Scientist: The target is the HTH-type transcriptional regulator MalT from Thiospirochaeta perfilievii, possibly just one domain: MILSAISDKKYKLIREYNLSIREVEIVELIVNGLSNNEIGSHLMISTSTVKKHVYNIFTKLNVGSRAQLILQVNRT

The starting nanobody, numbered sequentially like the target, is: EVQLQESGGGLVQAGGSLRLSCAASGRTDSIYNMGWFRQAPGKEREFVAEINFARRKTYYADSVKGRFTISRDNAKNTVYLQMNSLKPEDTAVYYCAATEDWSEDYDYWGQGTQVTVSS

A model of the two together, with the target as the first chain:
Amino acid sequence: MILSAISDKKYKLIREYNLSIREVEIVELIVNGLSNNEIGSHLMISTSTVKKHVYNIFTKLNVGSRAQLILQVNRT
Amino acid sequence: EVQLQESGGGLVQAGGSLRLSCAASGRTDSIYNMGWFRQAPGKEREFVAEINFARRKTYYADSVKGRFTISRDNAKNTVYLQMNSLKPEDTAVYYCAATEDWSEDYDYWGQGTQVTVSS
């Protein structure tokens, strides 16, 4: 995996909020407008697995929706 | 399949108050979250507030915390945004939105209601 190519925002997400590399990938896809089903197809995982990751992401970032997630990501 | 109708916008002096309403109709039994967004001229639409129906939890943008309150009337499938201590920077078109899945983007939107706060 190409951690050295992660932007400053991605690095902040990993370091400050303790997101896994997979969780950062999912955040990027959410910001790009992909649904959970589309994320699952892209990452070759089930939609239910994506939703579990989304739940963990929301918990780590203390947000309750994709709208709040996007706001949090763009805050800095 | 879900229709949203905002009301309550208008012109108000700085420091004043307004209450926005959003009535949901159609297949409202599947709505999981409802929220408010706003868009000022030349700016991107931004999140204001939301309410999670199942968990009865509310969330607010930092710029409105302590001044705005989102609430729900379950009997009428109506969500309110009480806006107190209004500032000129609150001037925007306010949109109501709904989603059937807490983990997905909002996919139902109202037509918007104008709020103008004069100094």
């Amino acid at each position: 995996m190409i951690l050295s190519a992660i932007s400053d925002k991605k690095y902040k997400l990993i370091r400050e909020y303790n997101l896994s590399i997979r969780e950062v990938e999912i955040v990027e896809l959410i910001v790009n407008g992909l649904s959970n089903n589309e994320i699952g197809s892209h990452l070759m995982i089930s939609t239910s697995t994506v939703k579990k990751h989304v739940y963990n992401i929301f918990t780590k970032l203390n947000v309750g929706s994709r709208a709040q997630l996007i706001l949090q990501v763009n805050r800095t | 399949e879900v229709q949203l109708q905002e009301s309550g916008g208008g012109l108000v002096q700085a420091g004043g108050s307004l209450r926005l309403s959003c009535a949901a109709s159609g297949r409202t039994d599947s709505i999981y979250n409802m929220g408010w967004f706003r868009q000022a001229p030349g700016k991107e639409r931004e999140f204001v507030a939301e309410i999670n129906f199942a968990r009865r939890k509310t969330y607010y943008a930092d710029s409105v915390k302590g001044r705005f309150t989102i609430s729900r009337d379950n009997a009428k499938n109506t969500v309110y945004l009480q806006m107190n201590s209004l500032k000129p920077e609150d001037t925007a078109v306010y949109y109501c939105a709904a989603t059937e899945d807490w983990s997905e983007d909002y996919d139902y939107w109202g037509q918007g209601t104008q709020v103008t706060v004069s100094s």

All structures and outcomes here are model predictions, so experiments might show something different.

Evaluate the binder substitutions Tyr59 to Trp and Asp105 to Ile. Tyr59, in CDR2, rests against target Gly64 and Gln68, while Asp105, in CDR3, forms a salt bridge with target Arg66.

Colleague: Predicted affinity decreases sharply, and no reliable binding pose emerges. Tryptophan may be too bulky there, but the two effects can't be separated. We keep the starting design.

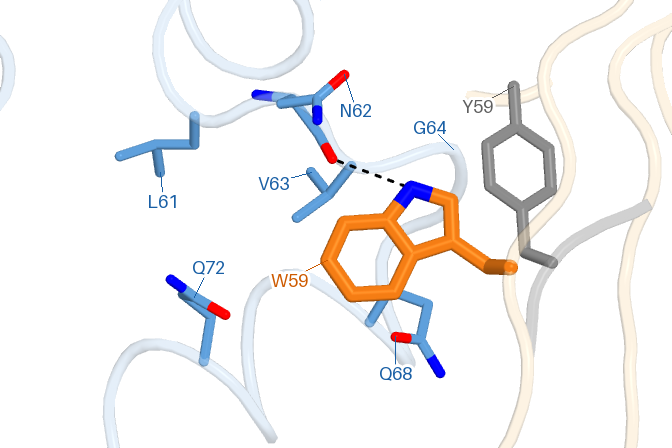
Tyr59 to Trp near target Gly64 and Gln68, with the old side chain gray, the new one orange and target residues blue. Here and below, any dashes link polar atoms that lie close in one sampled model; the text follows the consensus of the predictions, so the two can differ.

Scientist: Can I order Asn33 to Gln with Trp102 to Asp without losing binding? Asn33, in CDR1, grazes target Gly64 and Ser65. Trp102 covers target Lys51, Val54, Tyr55 and Phe58.

Colleague: No, predicted binding drops steeply, with no convincing complex. A carboxylate is probably costly to bury against that largely hydrophobic helix face.

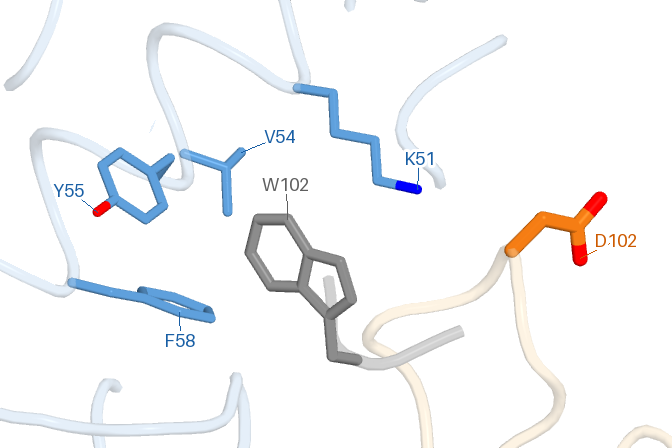
Trp102 to Asp, overlaid on the earlier pose, with target Lys51, Val54, Tyr55 and Phe58.

Scientist: Suppose someone swaps Arg55 to Ser and Asp101 to Glu. Binder Arg55 brushes target Tyr55, and Asp101 pairs with target Lys51. Is that an upgrade?

Colleague: No, a large predicted downgrade, with no dependable pose. Glutamate keeps the charge and the arginine contact is marginal, so the contacts don't explain it.

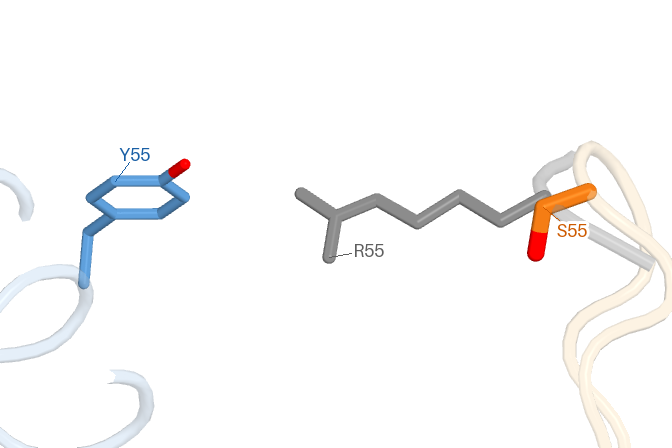
Arg55 to Ser, overlaid on the earlier pose, beside target Tyr55.

Scientist: Does Arg55 to Gly with Trp102 to Pro strengthen binding? That replaces the arginine near target Tyr55 and the large ring on the helix face.

Colleague: Yes, stronger binding is predicted, making this candidate the best design so far. The pose shifts. Pro102 sits against target Tyr55 and Ser65, and its backbone hydrogen-bonds to that of target Arg66, while Gly55 makes no lasting contact. Binder Asp101 gains a hydrogen bond to target Tyr55, and binder Ser103 now bonds to target Asn36 through its backbone. Proline may hold CDR3 in a favorable shape, though glycine could contribute too.

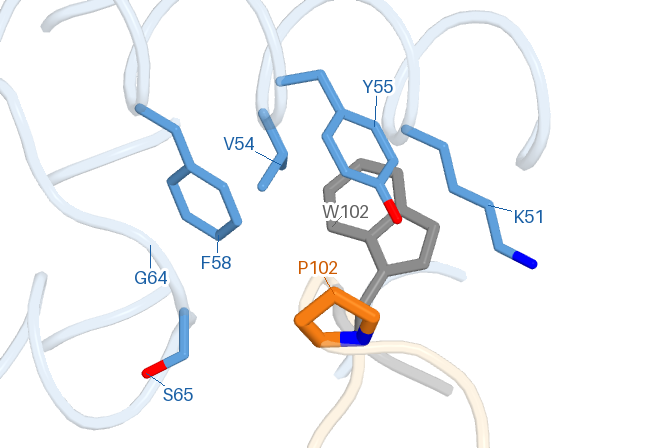
Trp102 to Pro among target Val54, Tyr55, Phe58 and Ser65.

Scientist: Evaluate Pro102 to Asn with Tyr106 to Phe. Pro102 has those contacts with target Tyr55, Ser65 and Arg66, and Tyr106 just reaches target Ala67.

Colleague: Computed affinity decreases greatly, and the binder's placement becomes uncertain. Losing proline's rigidity is a plausible cause.

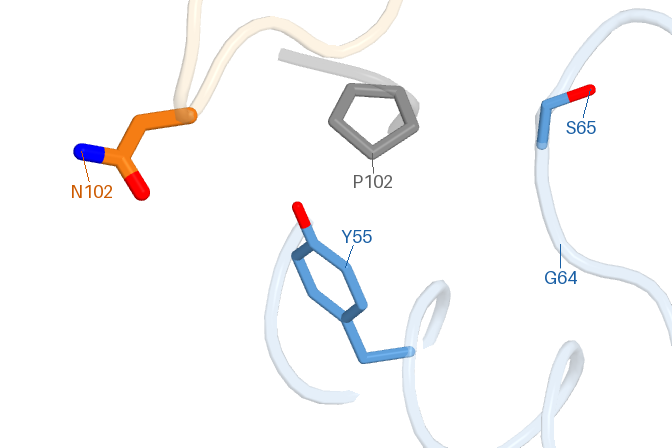
Pro102 to Asn, overlaid on the earlier pose, with target Tyr55, Gly64 and Ser65.

Scientist: Can I safely order Asn33 to Phe, Ala54 to Arg, Ser103 to Thr and Asp105 to Gly? Asn33 grazes target Ser65, Ala54 has no stable partner, and Asp105 pairs with target Arg66. Ser103 lies against target Val54, Tyr55 and Phe58, its backbone bonding to Asn36 and Arg66.

Colleague: Yes, binding is expected to hold steady, though we don't adopt this candidate. Phe33 meets target Gly64 and Ser65, and Thr103 adds a hydrogen bond to target Asn36. The Arg66 salt bridge and CDR3's contacts with target Tyr55 disappear, so gains may offset losses.

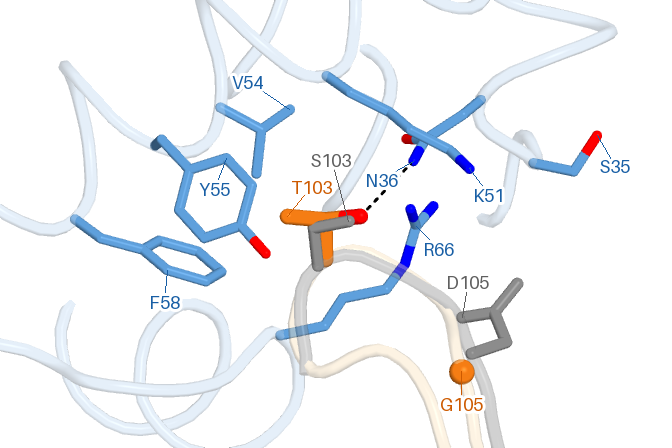
Ser103 to Thr and Asp105 to Gly near target Asn36, Val54, Phe58 and Arg66.

Scientist: Suppose we swap Glu50 to Arg and Asp105 to Ser. Glu50 hydrogen-bonds to target Ser65 and Gln68, and Asp105 still pairs with Arg66. An upgrade?

Colleague: No, a severe predicted downgrade, without a credible pose. The previous candidate tolerates losing that salt bridge, so suspicion falls on the longer, oppositely charged Arg50.

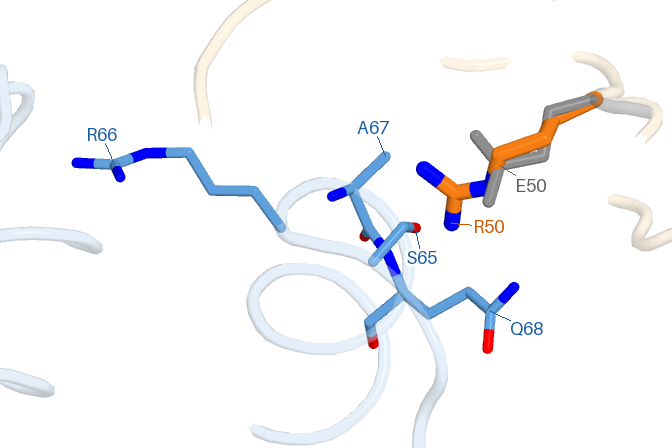
Glu50 to Arg, overlaid on the earlier pose, beside target Ser65 through Gln68.

Scientist: Does combining Tyr59 to Val, Asp101 to Glu, Pro102 to Ala and Ser103 to Thr beat the best design so far? Tyr59 now touches target Gln68 and Leu71 and hydrogen-bonds to Arg75. The others hold the target's helix face, Asn36, Ser65 and Arg66.

Colleague: No, modelled binding weakens greatly. Val59 retains only target Gln68, and Ala102 makes glancing contacts without proline's backbone bond. Glu101 keeps the salt bridge and Thr103 the backbone bonds, so the smaller residues at 59 and 102 may be responsible.

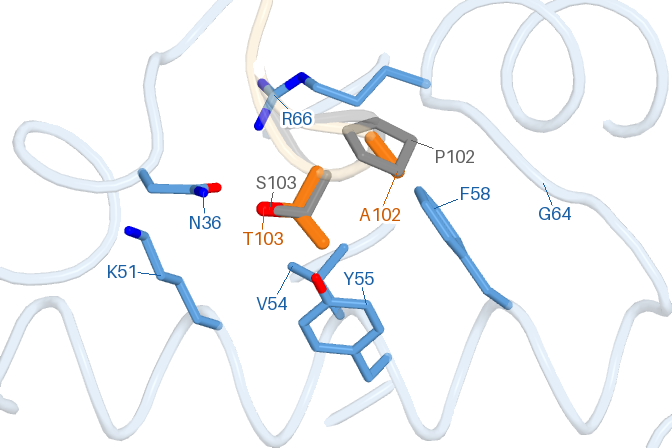
Ser103 to Thr and Pro102 to Ala near target Asn36, Tyr55, Phe58 and Arg66.

Scientist: Evaluate Tyr59 to Leu with Asp105 to Pro. The tyrosine contacts target Gln68, Leu71 and Arg75, and the aspartate target Arg66.

Colleague: Predicted affinity increases, and both substitutions carry forward. Leu59 nestles against target Ala67, Gln68 and Leu71, and Pro105 against target Ser35 and Arg66. Better nonpolar fit and a stiffer loop may outweigh the lost polar contacts, which include binder Glu50's bond to Gln68.

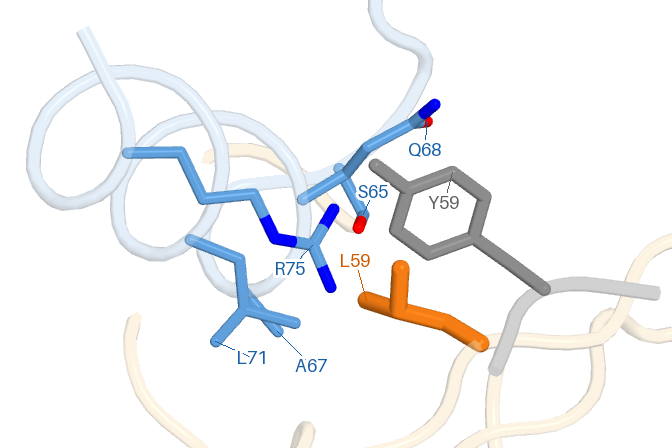
Tyr59 to Leu with target Ala67, Gln68, Leu71 and Arg75.

Scientist: Can I order Phe53 to Trp, Ala54 to Arg, Arg56 to Gly and Ser103 to Thr without worry? Only Ser103 consistently touches the target, at Asn36, Val54, Tyr55, Phe58 and Arg66.

Colleague: Yes, binding is predicted to improve, and this becomes the best design so far. Thr103 preserves the backbone bonds and packing, while the new CDR2 residues find no stable partners. Serine's side-chain bond to target Asn36 goes, as does binder Asp101's to target Tyr55, so the contacts leave the gain unexplained.

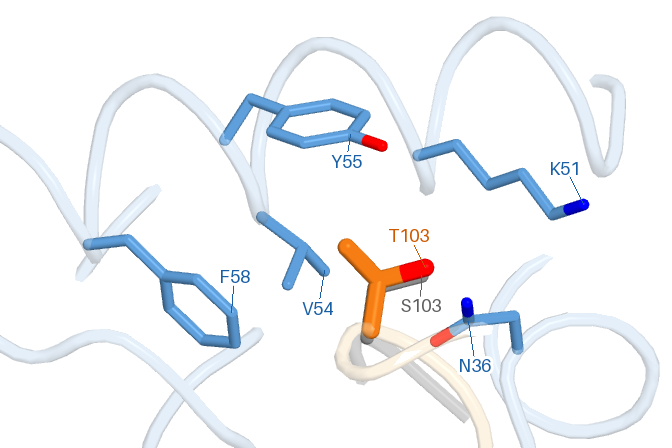
Ser103 to Thr with target Asn36, Val54, Tyr55 and Phe58.

Scientist: Suppose we swap Glu50 to Leu and Leu59 to Tyr. Glu50 bonds to target Ser65, and Leu59 touches target Ala67, Gln68 and Leu71. Is that an upgrade?

Colleague: No, a major computed downgrade. The pose moves, with Leu50 on target Gly64 and Tyr59 on target Asn62, Val63, Gly64 and Gln68. These contacts apparently can't replace the Ser65 hydrogen bond and Leu59's fit.

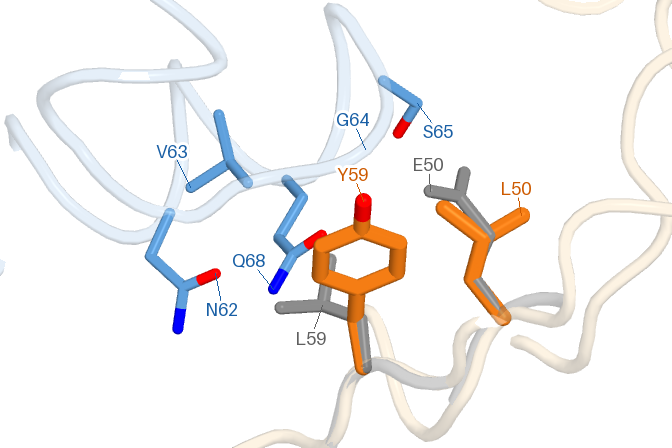
Leu59 to Tyr and Glu50 to Leu near target Gly64, Ser65 and Gln68, with the old binder overlaid on the new pose.

Scientist: Does Pro102 to Ile with Thr103 to Ile bring stronger binding? Pro102 contacts target Ser65 and Arg66, and Thr103 the helix face, Asn36 and Arg66.

Colleague: No, predicted binding is far weaker. Both isoleucines lie against the helix, but position 102's backbone bond and binder Asp101's salt bridge vanish. The added bulk may disturb the loop's polar contacts.

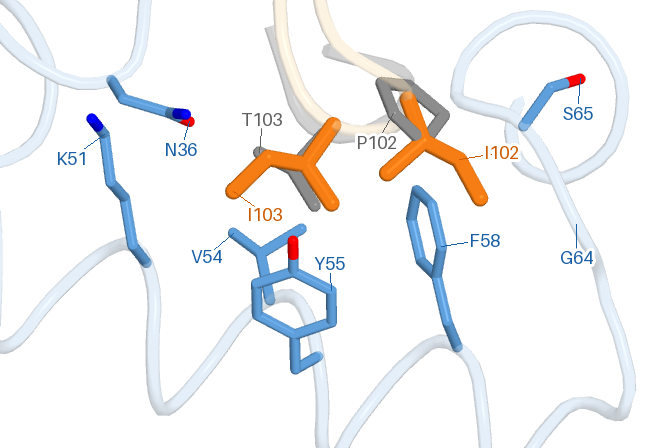
Thr103 to Ile and Pro102 to Ile against target Lys51, Val54, Tyr55 and Phe58.

Scientist: Evaluate Asp101 to Ser with Thr103 to Asn. Asp101 pairs with target Lys51, and Thr103 rests on target Val54, Tyr55 and Phe58.

Colleague: Expected affinity falls steeply, leaving no trustworthy pose. Removing the charge and putting an amide against nonpolar side chains could both hurt.

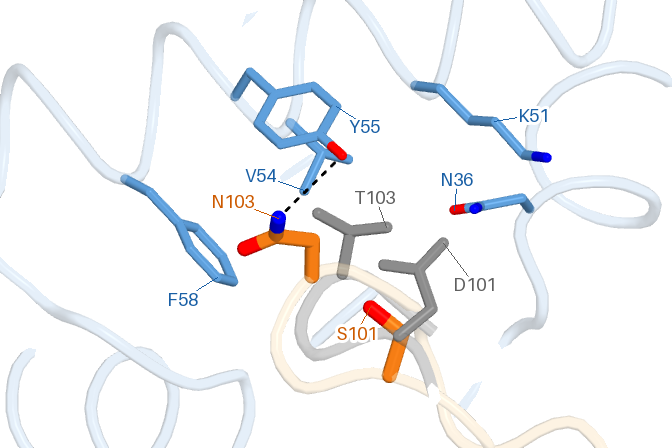
Thr103 to Asn and Asp101 to Ser near target Lys51, Val54, Tyr55 and Phe58.

Scientist: Can I order Asp101 to Asn, Pro102 to Glu, Thr103 to Leu and Glu104 to Asn and keep binding? The first three hold target Lys51, the hydrophobic face, Ser65 and Arg66, and Glu104 hydrogen-bonds to target Asn36.

Colleague: No, modelled binding drops heavily, with no clear docking. The loop probably loses charge pairing and shape together, but no single substitution can be blamed.

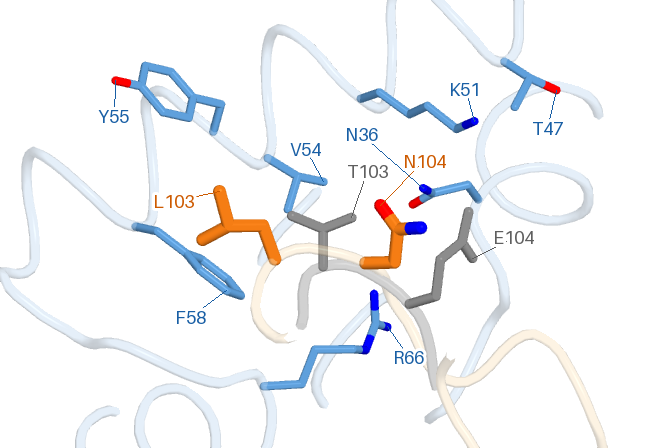
Thr103 to Leu and Glu104 to Asn near target Asn36, Val54, Phe58 and Arg66.

Scientist: Suppose someone swaps Lys57 to Thr and Thr103 to Asp. Lys57 skims target Gln68, and Thr103 sits on the hydrophobic face. An upgrade?

Colleague: No, a large predicted downgrade, and the pose is unresolved. Burying a charge beside target Val54 and Phe58 seems the likelier cause.

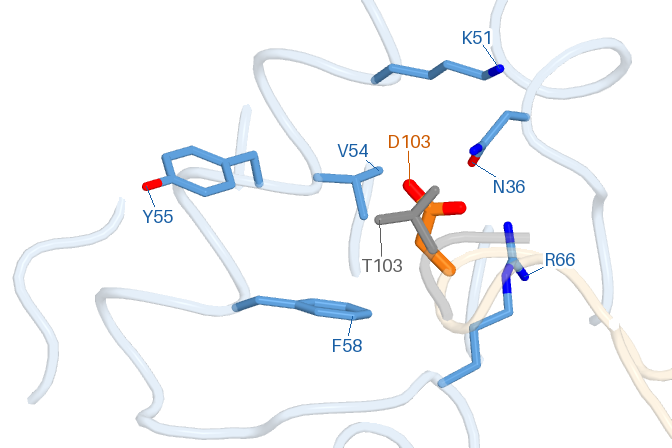
Thr103 to Asp with target Asn36, Val54, Tyr55 and Phe58.

Scientist: Does Leu59 to Phe with Asp101 to Tyr strengthen binding? Leu59 touches target Ala67, Gln68 and Leu71, and Asp101 target Lys51.

Colleague: No, computed binding weakens sharply. Phe59 touches only Gln68, Tyr101 finds no lasting partner, and binder Thr103 leaves target Tyr55. Poorer packing and the missing salt bridge probably both matter.

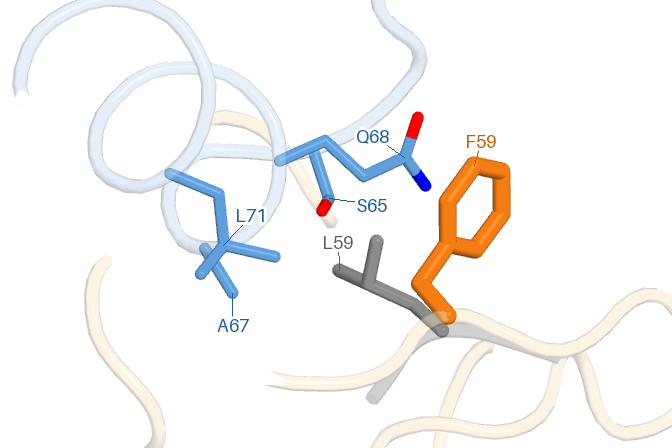
Leu59 to Phe beside target Ser65, Ala67, Gln68 and Leu71.

Scientist: Evaluate Leu59 to Arg with Asp101 to Trp, again replacing the partners of target Leu71 and Lys51.

Colleague: Predicted affinity decreases greatly, with no reliable complex. Arginine brings charge to a mostly nonpolar patch and tryptophan cannot form the salt bridge, so either could be responsible.

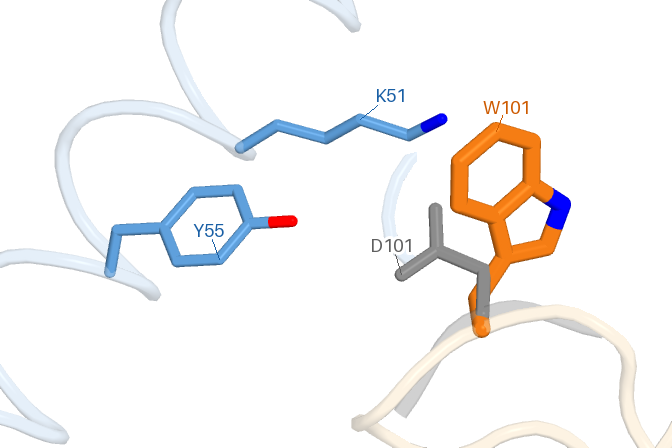
Asp101 to Trp, overlaid on the earlier pose, with target Lys51 and Tyr55.

Scientist: Which design is best overall?

Colleague: The one carrying Phe53 to Trp, Ala54 to Arg, Arg55 to Gly, Arg56 to Gly, Tyr59 to Leu, Trp102 to Pro, Ser103 to Thr and Asp105 to Pro. It is predicted to bind far better than the start, with a confidently modelled interface: EVQLQESGGGLVQAGGSLRLSCAASGRTDSIYNMGWFRQAPGKEREFVAEINWRGGKTLYADSVKGRFTISRDNAKNTVYLQMNSLKPEDTAVYYCAATEDPTEPYDYWGQGTQVTVSS

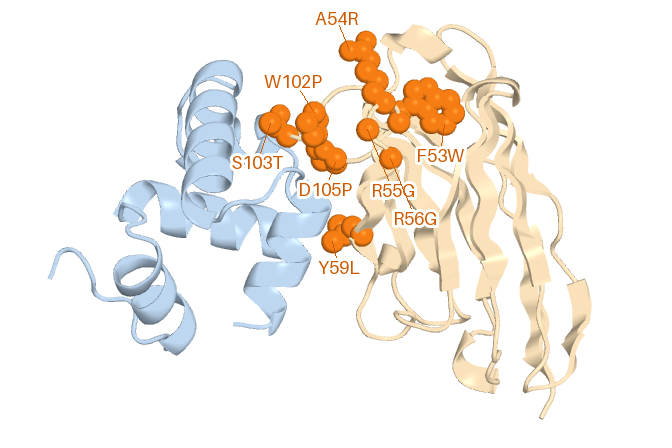
The final complex, with the target pale blue, the binder pale orange and side chains that differ from the start as orange spheres.

Scientist: What does this target want from a binder?

Colleague: The substitutions come in groups, so individual preferences are inferences. The predictions favor a compact, probably rigid CDR3: aspartate at 101 for target Lys51, prolines at 102 and 105 around target Arg66, and glutamate at 104 for target Asn36. Position 103 suits a small threonine or serine, fitting against target Val54, Tyr55 and Phe58 while its backbone bonds to Asn36 and Arg66.

Elsewhere, they favor binder Leu59 and Phe47 on target Ala67 and Leu71, and binder Glu50 bonding to target Ser65. Framework Asp62 pairs with target Arg75, though like Phe47 it is never varied. The candidates to avoid are those that replace Asp101 or Glu50, put acids, amides or bulky aliphatic side chains at 102 or 103, or trade Leu59 for an aromatic or arginine.